# Designing a minibinder against a metal-dependent phosphohydrolase

The target is a metal-dependent phosphohydrolase from Halobacteriales.

Target sequence: MGESGPETGFIDTYTGERFHPLDPEPATIRLEDIAQGLANTCRYSGQCRFFYSVGLHSLYVSEEVARDHGPLVQLYGLLHDASEAYLADVPGPVKNGFSDYQAAENRIQNAVWTAFDLSDPDETETTAVKEADVRLLHYEADTLIPTNDWTEAQDDVDYDLKVDSRSDIRERFVERGQSLLRDIEAA

Starting binder sequence: GDSDSALFFLLQDFLSSYDDDDDLMLAIKAALKNLVGVDGSIEKDGDNYTIEADGVEFEYDSSSSNSDDYDDFVERVTSFIAERARERRRRRRR

Computed backbone of the complex, before any changes:
């Protein structure tokens, strides 16, 4: 969190934007900053077998959605955790006691949709992303958690979860987001 | 139930991440479909949500100001899903 005082604090983002987490302006949101923050944030509070970033997870949710859905829903999948680029990945049970934190996350996510000229996803789009997320959750638990009693690999899910290069994840995230944005414009 | 399994804790974290009750219900329905293989039915009557799946019913009053009610609901649903998912996987192995 940035400087405190009578105004909301800010953070300096990877691309040099002054971003206010408690009063987010869409004009300060960059795909590159989202990719950087997510690529460097480990899922499962770091308790997994090896580093597995929110950025890589988001790439795989987008790819999983692509099985049955077009570029718009794929982009919703890619960006569904975008607020975590700015606020980190806080476990749900912890967040439930902090309504101001949840409100801050929601405001950031809405600013992200606005920054990319997207409306909020509808029920069908939301369901598609959540289904992909759950399919990955099952596979991720089986692969990443040492004490997991789920020992079978999913036949129809085969993603490489061990990607060591955060800069590679960031570059892949940016490339996919830009490609999806172009595809949405061309439709 | 099997509330200490890795799947239980990861699923609980997933389901507890939603502050919109409609989104939470959609997430539960997605988990039932993909982990248990059943279609859950969701009914909303004002602020009261009812989920029915595989002969079991869960109710949640979203107008309650008691945060323990939300946490208890998520925990009960999570336990149900985790147990049924493990039973389904054991059956498929046989």
């Amino acid at each position: 969190m940035g400087e405190s005082g009578p105004e909301t604090g800010f953070i300096d983002t990877y691309t040099g934007e002054r971003f206010h987490p408690l009063d987010p302006e869409p004009a300060t949101i960059r795909l590159e900053d989202i990719a950087q923050g997510l690529a460097n944030t480990c899922r499962y509070s770091g308790q997994c077998r090896f580093f597995y970033s929110v950025g890589l997870h988001s790439l795989y949710v987008s790819e999983e959605v692509a099985r049955d859905h077009g570029p718009l829903v794929q982009l919703y999948g890619l960006l569904h955790d975008a607020s975590e680029a700015y606020l980190a990945d806080v476990p749900g049970p912890v967040k439930n006691g902090f309504s101001d934190y949840q409100a801050a996350e929601n405001r950031i996510q809405n600013a992200v949709w606005t920054a990319f000229d997207l409306s909020d996803p509808d029920e069908t789009e939301t369901t598609a992303v959540k289904e992909a997320d759950v399919r990955l959750l099952h596979y991720e638990a089986d692969t990443l958690i040492p004490t997991n009693d789920w020992t079978e690999a999913q036949d129809d899910v085969d993603y490489d979860l061990k990607v060591d290069s955060r800069s590679d994840i960031r570059e892949r995230f940016v490339e996919r987001g830009q490609s999806l944005l172009r595809d949405i414009e061309a439709a | 139930g099997d509330s200490d399994s890795a799947l239980f804790f990861l699923l609980q974290d997933f389901l507890s991440s939603y502050d919109d009750d409609d989104d939470l219900m959609l997430a539960i329905k997605a988990a039932l479909k993909n982990l248990v293989g059943v279609d859950g039915s969701i009914e909303k009557d004002g602020d009261n949500y009812t989920i029915e799946a595989d002969g079991v019913e869960f109710e949640y009053d979203s107008s309650s100001s008691n945060s323990d009610d939300y946490d208890d609901f998520v925990e009960r649903v999570t336990s149900f899903i985790a147990e049924r998912a493990r039973e389904r996987r054991r059956r498929r192995r046989r």

All structures and effects on binding are computed estimates, untested by experiment.

## Trial 1: S5N+L7M

S5N+L7M ranks lower than the starting design, which remains the baseline. Binder S5, in a loop, grazes target D149, whereas asparagine makes no lasting contact. In the binder's first helix, methionine rests against target W150 just as L7 does. Its greater flexibility may carry a cost, but the two mutations cannot be separated.

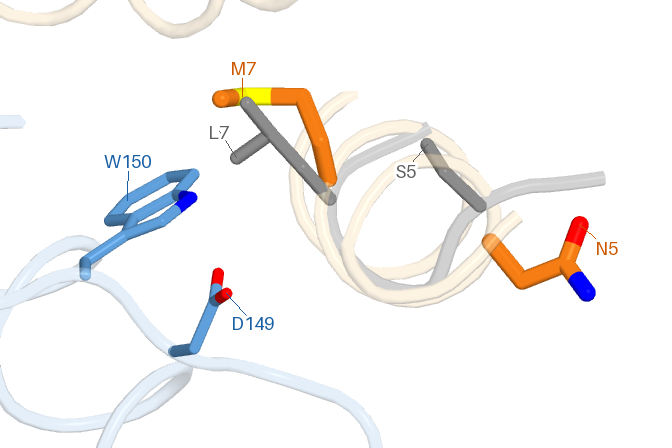
S5N+L7M near target D149 and W150, with old side chains in gray, new ones in orange and target residues in blue. Dashes in these pictures mark polar contacts in a single prediction; only those that persist from model to model count as bonds in the text.

## Trial 2: L7K

L7K is predicted to impair binding. Leucine offers target W150 a hydrophobic surface, while the lysine variant has no reliable placement on the target. A flexible, charged side chain is probably a poor substitute here.

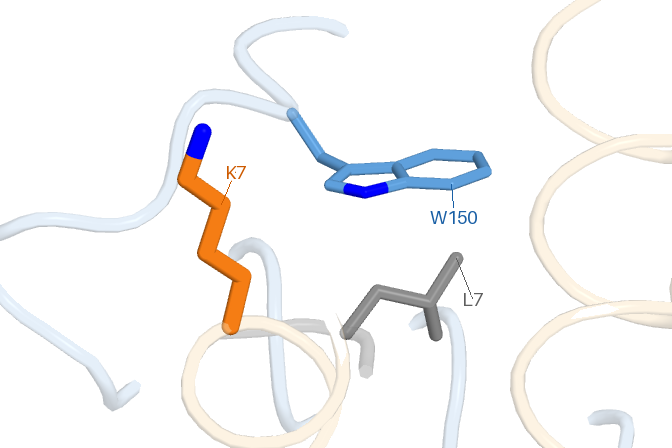
L7K beside target W150, with the variant overlaid on the earlier design's pose.

## Trial 3: A31W

With A31W, computed binding goes down sharply. Binder A31, in the second helix, sits against target V134, and with tryptophan the binding mode becomes uncertain. A space that suits a methyl group likely cannot hold an indole ring.

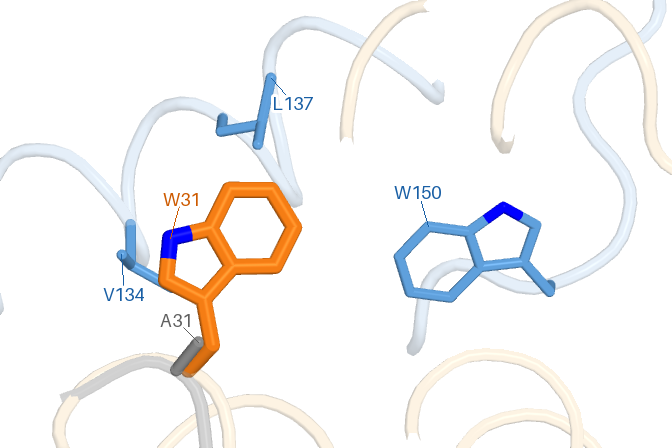
A31W with target V134, L137 and W150.

## Trial 4: L26N+N34H

L26N+N34H ranks far lower. In the binder's second helix, L26 lies against target E123 and K130, and N34 against target V134 and R135. The variant cannot be positioned with confidence. Asparagine takes away nonpolar surface and histidine adds a rigid ring, so either could be responsible.

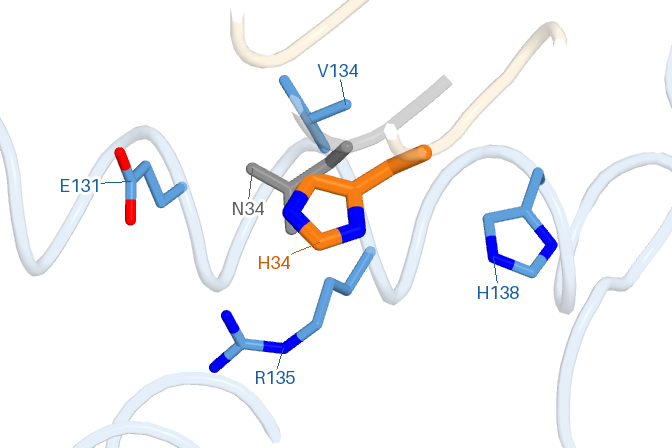
N34H with target E131, V134, R135 and H138.

## Trial 5: F14W+A30G

The modelled interaction gets much weaker with F14W+A30G. Binder F14, in the first helix, touches target D133 and V134, while A30, in the second, touches target K130 and E131. The variant's pose is too uncertain to read new contacts. Tryptophan enlarges the ring, while glycine removes a packing methyl group and tends to loosen helices, and this trial cannot tell their effects apart.

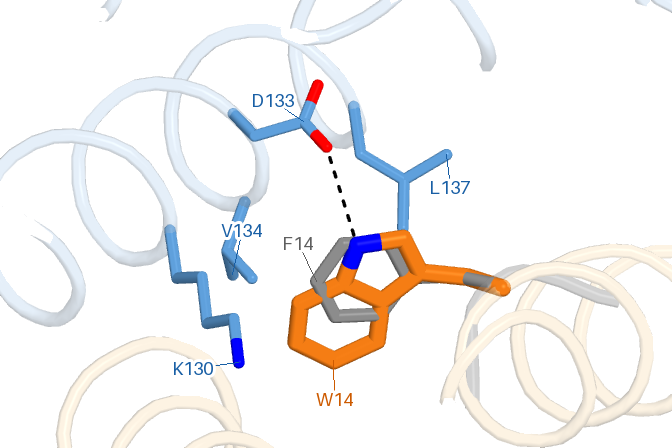
F14W with target K130, D133, V134 and L137.

## Trial 6: L7A

L7A is predicted to be damaging. Alanine keeps leucine's contact with target W150 and adds one with target N148, and binder L11 now reaches W150 too. The contacts alone do not explain the loss, though a methyl group probably buries less surface than leucine.

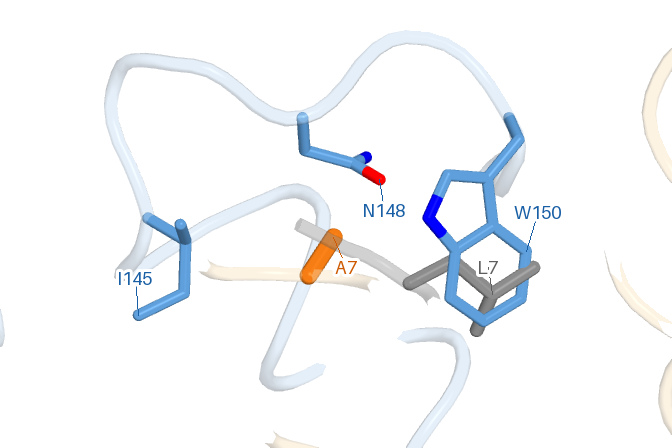
L7A with target I145, N148 and W150.

## Trial 7: F14Y+L26Y

Computed binding drops steeply with F14Y+L26Y. The model no longer settles on an arrangement, leaving no clear replacement for the contacts of F14 with target D133 and V134 or of L26 with target E123 and K130. The added hydroxyl at 14 may lack a partner, or the ring at 26 may fit poorly.

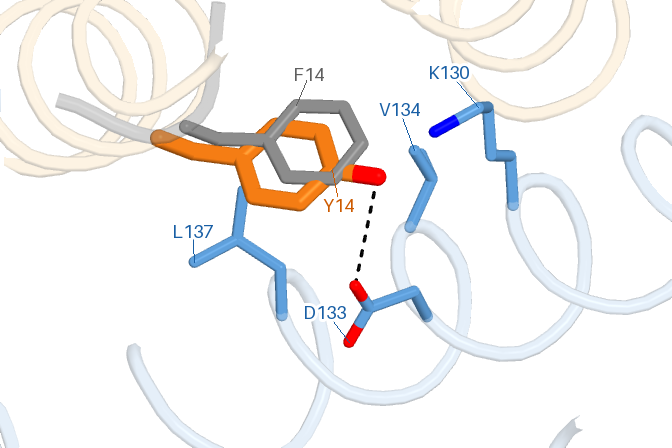
F14Y with target K130, D133, V134 and L137.

## Trial 8: A30M

A30M ranks far below the baseline. Alanine nestles against K130 and E131 on a target helix, whereas methionine yields no dependable pose. Together with the glycine variant, this suggests that binder position 30 needs a side chain that is both small and helix-favoring.

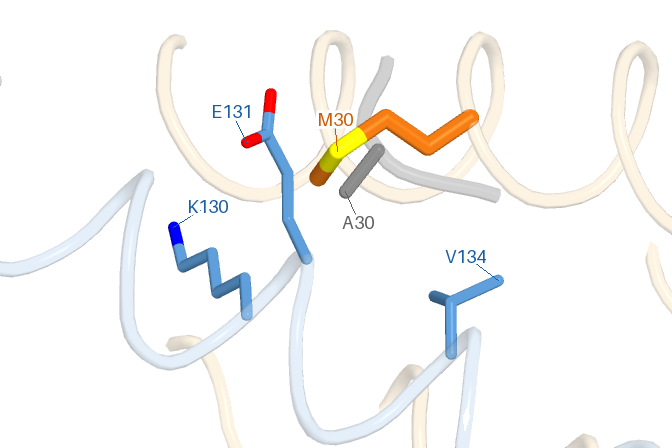
A30M with target K130, E131 and V134.

## Trial 9: N34H+L35F

N34H+L35F is predicted to impair binding. Binder N34 meets target V134 and R135, and its neighbor L35 meets target V134 and H138. Adjacent rings may crowd this patch, although the variant's placement is uncertain. Histidine at 34 appears in both this pair and trial 4, which makes it suspect without isolating it.

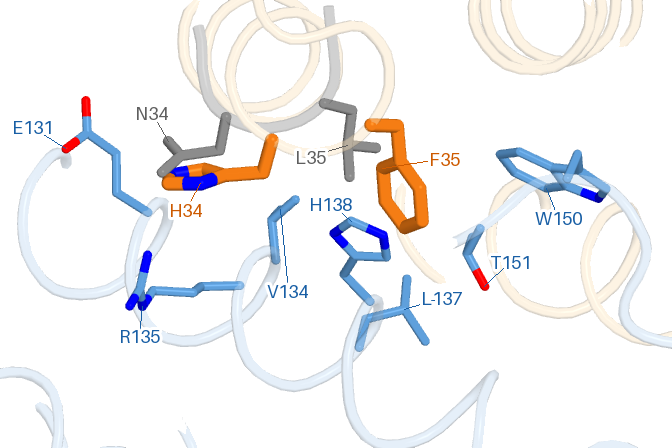
N34H+L35F near target E131, V134, R135 and H138.

## Trial 10: R93Y

R93Y is predicted to be tolerated, ranking about level, and the starting design stays the baseline. Near the end of the binder's third helix, arginine's hydrogen bond to target T151 gives way to tyrosine packing against target E152. Binder R89 gains a hydrogen bond to the backbone of target D149, while target K130 loses its hydrogen bond with binder Y18 and its contact with binder A27. These changes may roughly cancel.

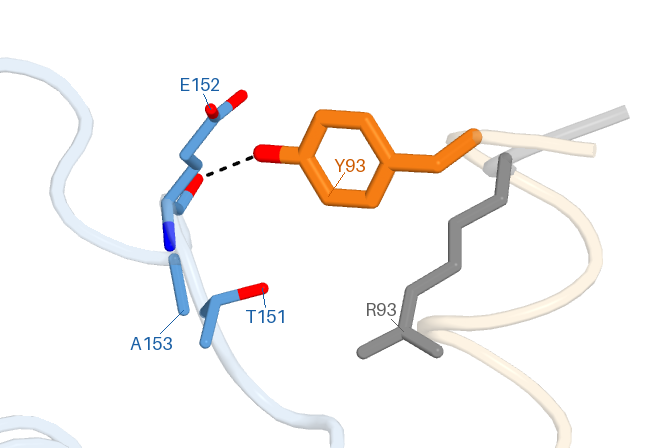
R93Y with target T151, E152 and A153.

## Trial 11: L26Y+A30W

L26Y+A30W makes the modelled interaction much weaker. Binder L26 and A30 lie a helical turn apart and both touch target K130. With aromatic rings in their place, no trustworthy pose emerges. Crowding is plausible, especially as methionine alone at 30 already ranks far lower.

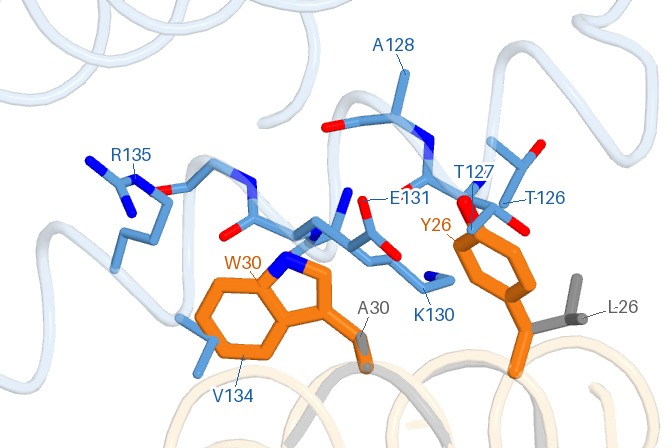
L26Y+A30W near target T127, K130, E131 and V134, with the variant overlaid on the earlier design's pose.

## Trial 12: F14W+Y18F

F14W+Y18F is predicted to improve binding greatly and becomes the baseline. Binder W14 keeps phenylalanine's contacts with target D133 and V134, extends to K130 and L137, and hydrogen-bonds to D133. Indole suits this mixed surface, pairing a broad nonpolar face with an NH donor. In the following binder loop, Y18 packs against and hydrogen-bonds to target K130, which F18 only brushes.

The contacts point toward W14, but neither mutation is tested alone. Because tryptophan fits here, A30G becomes the likelier cause of the loss in trial 5.

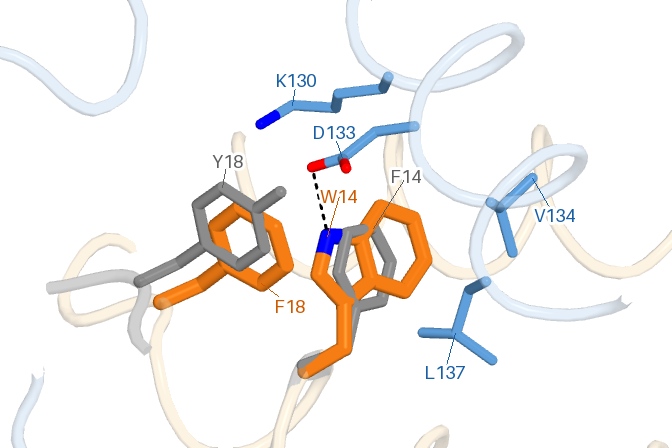
F14W+Y18F with target K130, D133, V134 and L137.

## Trial 13: N34V

Computed binding goes up with N34V, which joins F14W+Y18F in the baseline. Before the mutation, binder N34 contacts target E131, V134 and R135 and hydrogen-bonds to R135. Valine gives up that bond but keeps the packing, and binder R89 gains a contact with target H138. A compact hydrophobic group probably suits V134 and the aliphatic stems of E131 and R135 better than an amide or a histidine ring does.

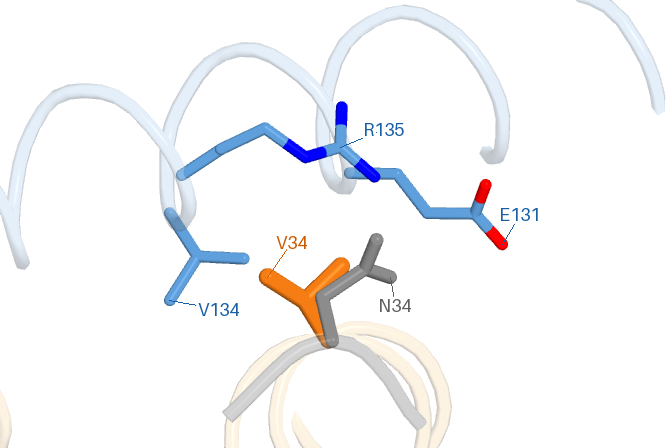
N34V with target E131, V134 and R135.

## Trial 14: L7Q+S79E

L7Q+S79E ranks lower and is not kept. In this baseline, binder L7 rests on target H138, whereas glutamine contacts target W150 instead. Position 79, in the binder's third helix, makes no lasting target contact as either serine or glutamate. Binder R89 also loses its salt bridge to target D142. The result fits a preference for leucine at 7, though S79E may contribute indirectly.

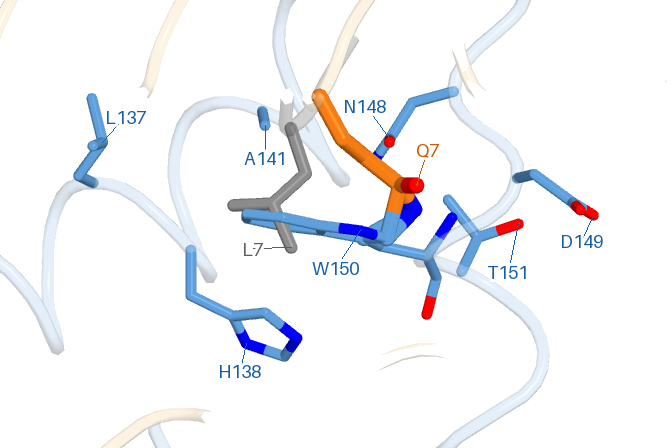
L7Q near target H138, N148 and W150.

## Trial 15: D19Y

D19Y leaves computed binding about unchanged, so the baseline stands. Binder D19, in a loop, touches target Q102 and hydrogen-bonds to target N106. Tyrosine loses the bond but lies along target Q102, A103 and N106. Broader packing seems to compensate for the missing polar interaction.

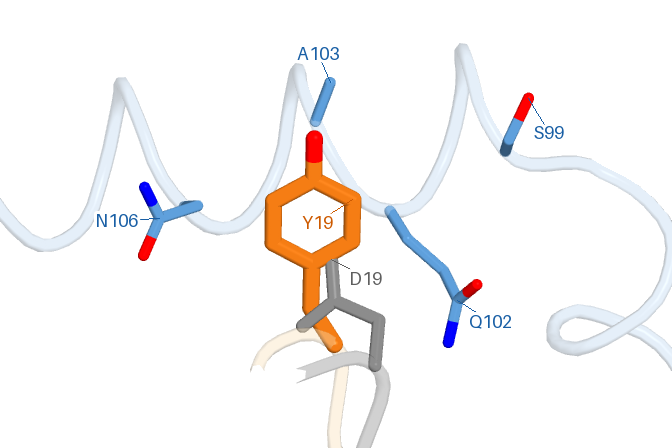
D19Y with target S99, Q102, A103 and N106.

## The resulting design

The best design carries F14W+Y18F+N34V. It ranks far higher than the start, and its interface is predicted with confidence.

Final binder sequence: GDSDSALFFLLQDWLSSFDDDDDLMLAIKAALKVLVGVDGSIEKDGDNYTIEADGVEFEYDSSSSNSDDYDDFVERVTSFIAERARERRRRRRR

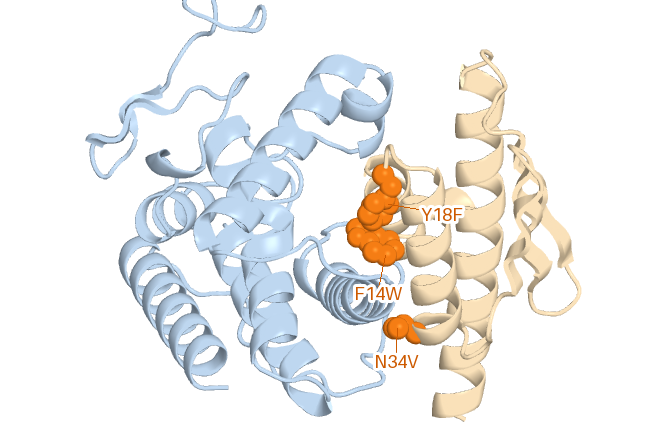
The whole final complex, with the target in pale blue, the binder in pale orange and side chains that differ from the start as orange spheres.

## What this target wants from a binder

The predictions favor close packing of the binder's first two helices along the target's helical stretch from K130 to A141. At binder position 14, they favor tryptophan, which covers V134 and L137 and hydrogen-bonds to D133, although it is only tested in pairs and gains only alongside F18. Position 34 prefers a compact hydrophobic residue, valine, against target E131, V134 and R135. Alanine suits positions 30 and 31, where space appears tight. Leucine is the best residue tried at 7, 26 and 35, with the evidence for 26 and 35 coming only from paired mutations.

Other modelled contacts are never varied. Binder L10 packs among target Y44, L137, E140, A141 and I145, and binder D13 hydrogen-bonds to the backbone of target G92. Binder D23, K33 and R89 form salt bridges with target K130, E131 and D142, respectively. Positions 19 and 93 appear more permissive, each accepting tyrosine with no clear predicted gain.

The predictions argue most directly against bulk at binder positions 30 and 31 and against shrinking or charging position 7. Less certainly, they disfavor glycine at 30, tyrosine at 14, asparagine or tyrosine at 26, and rings at 34 and 35.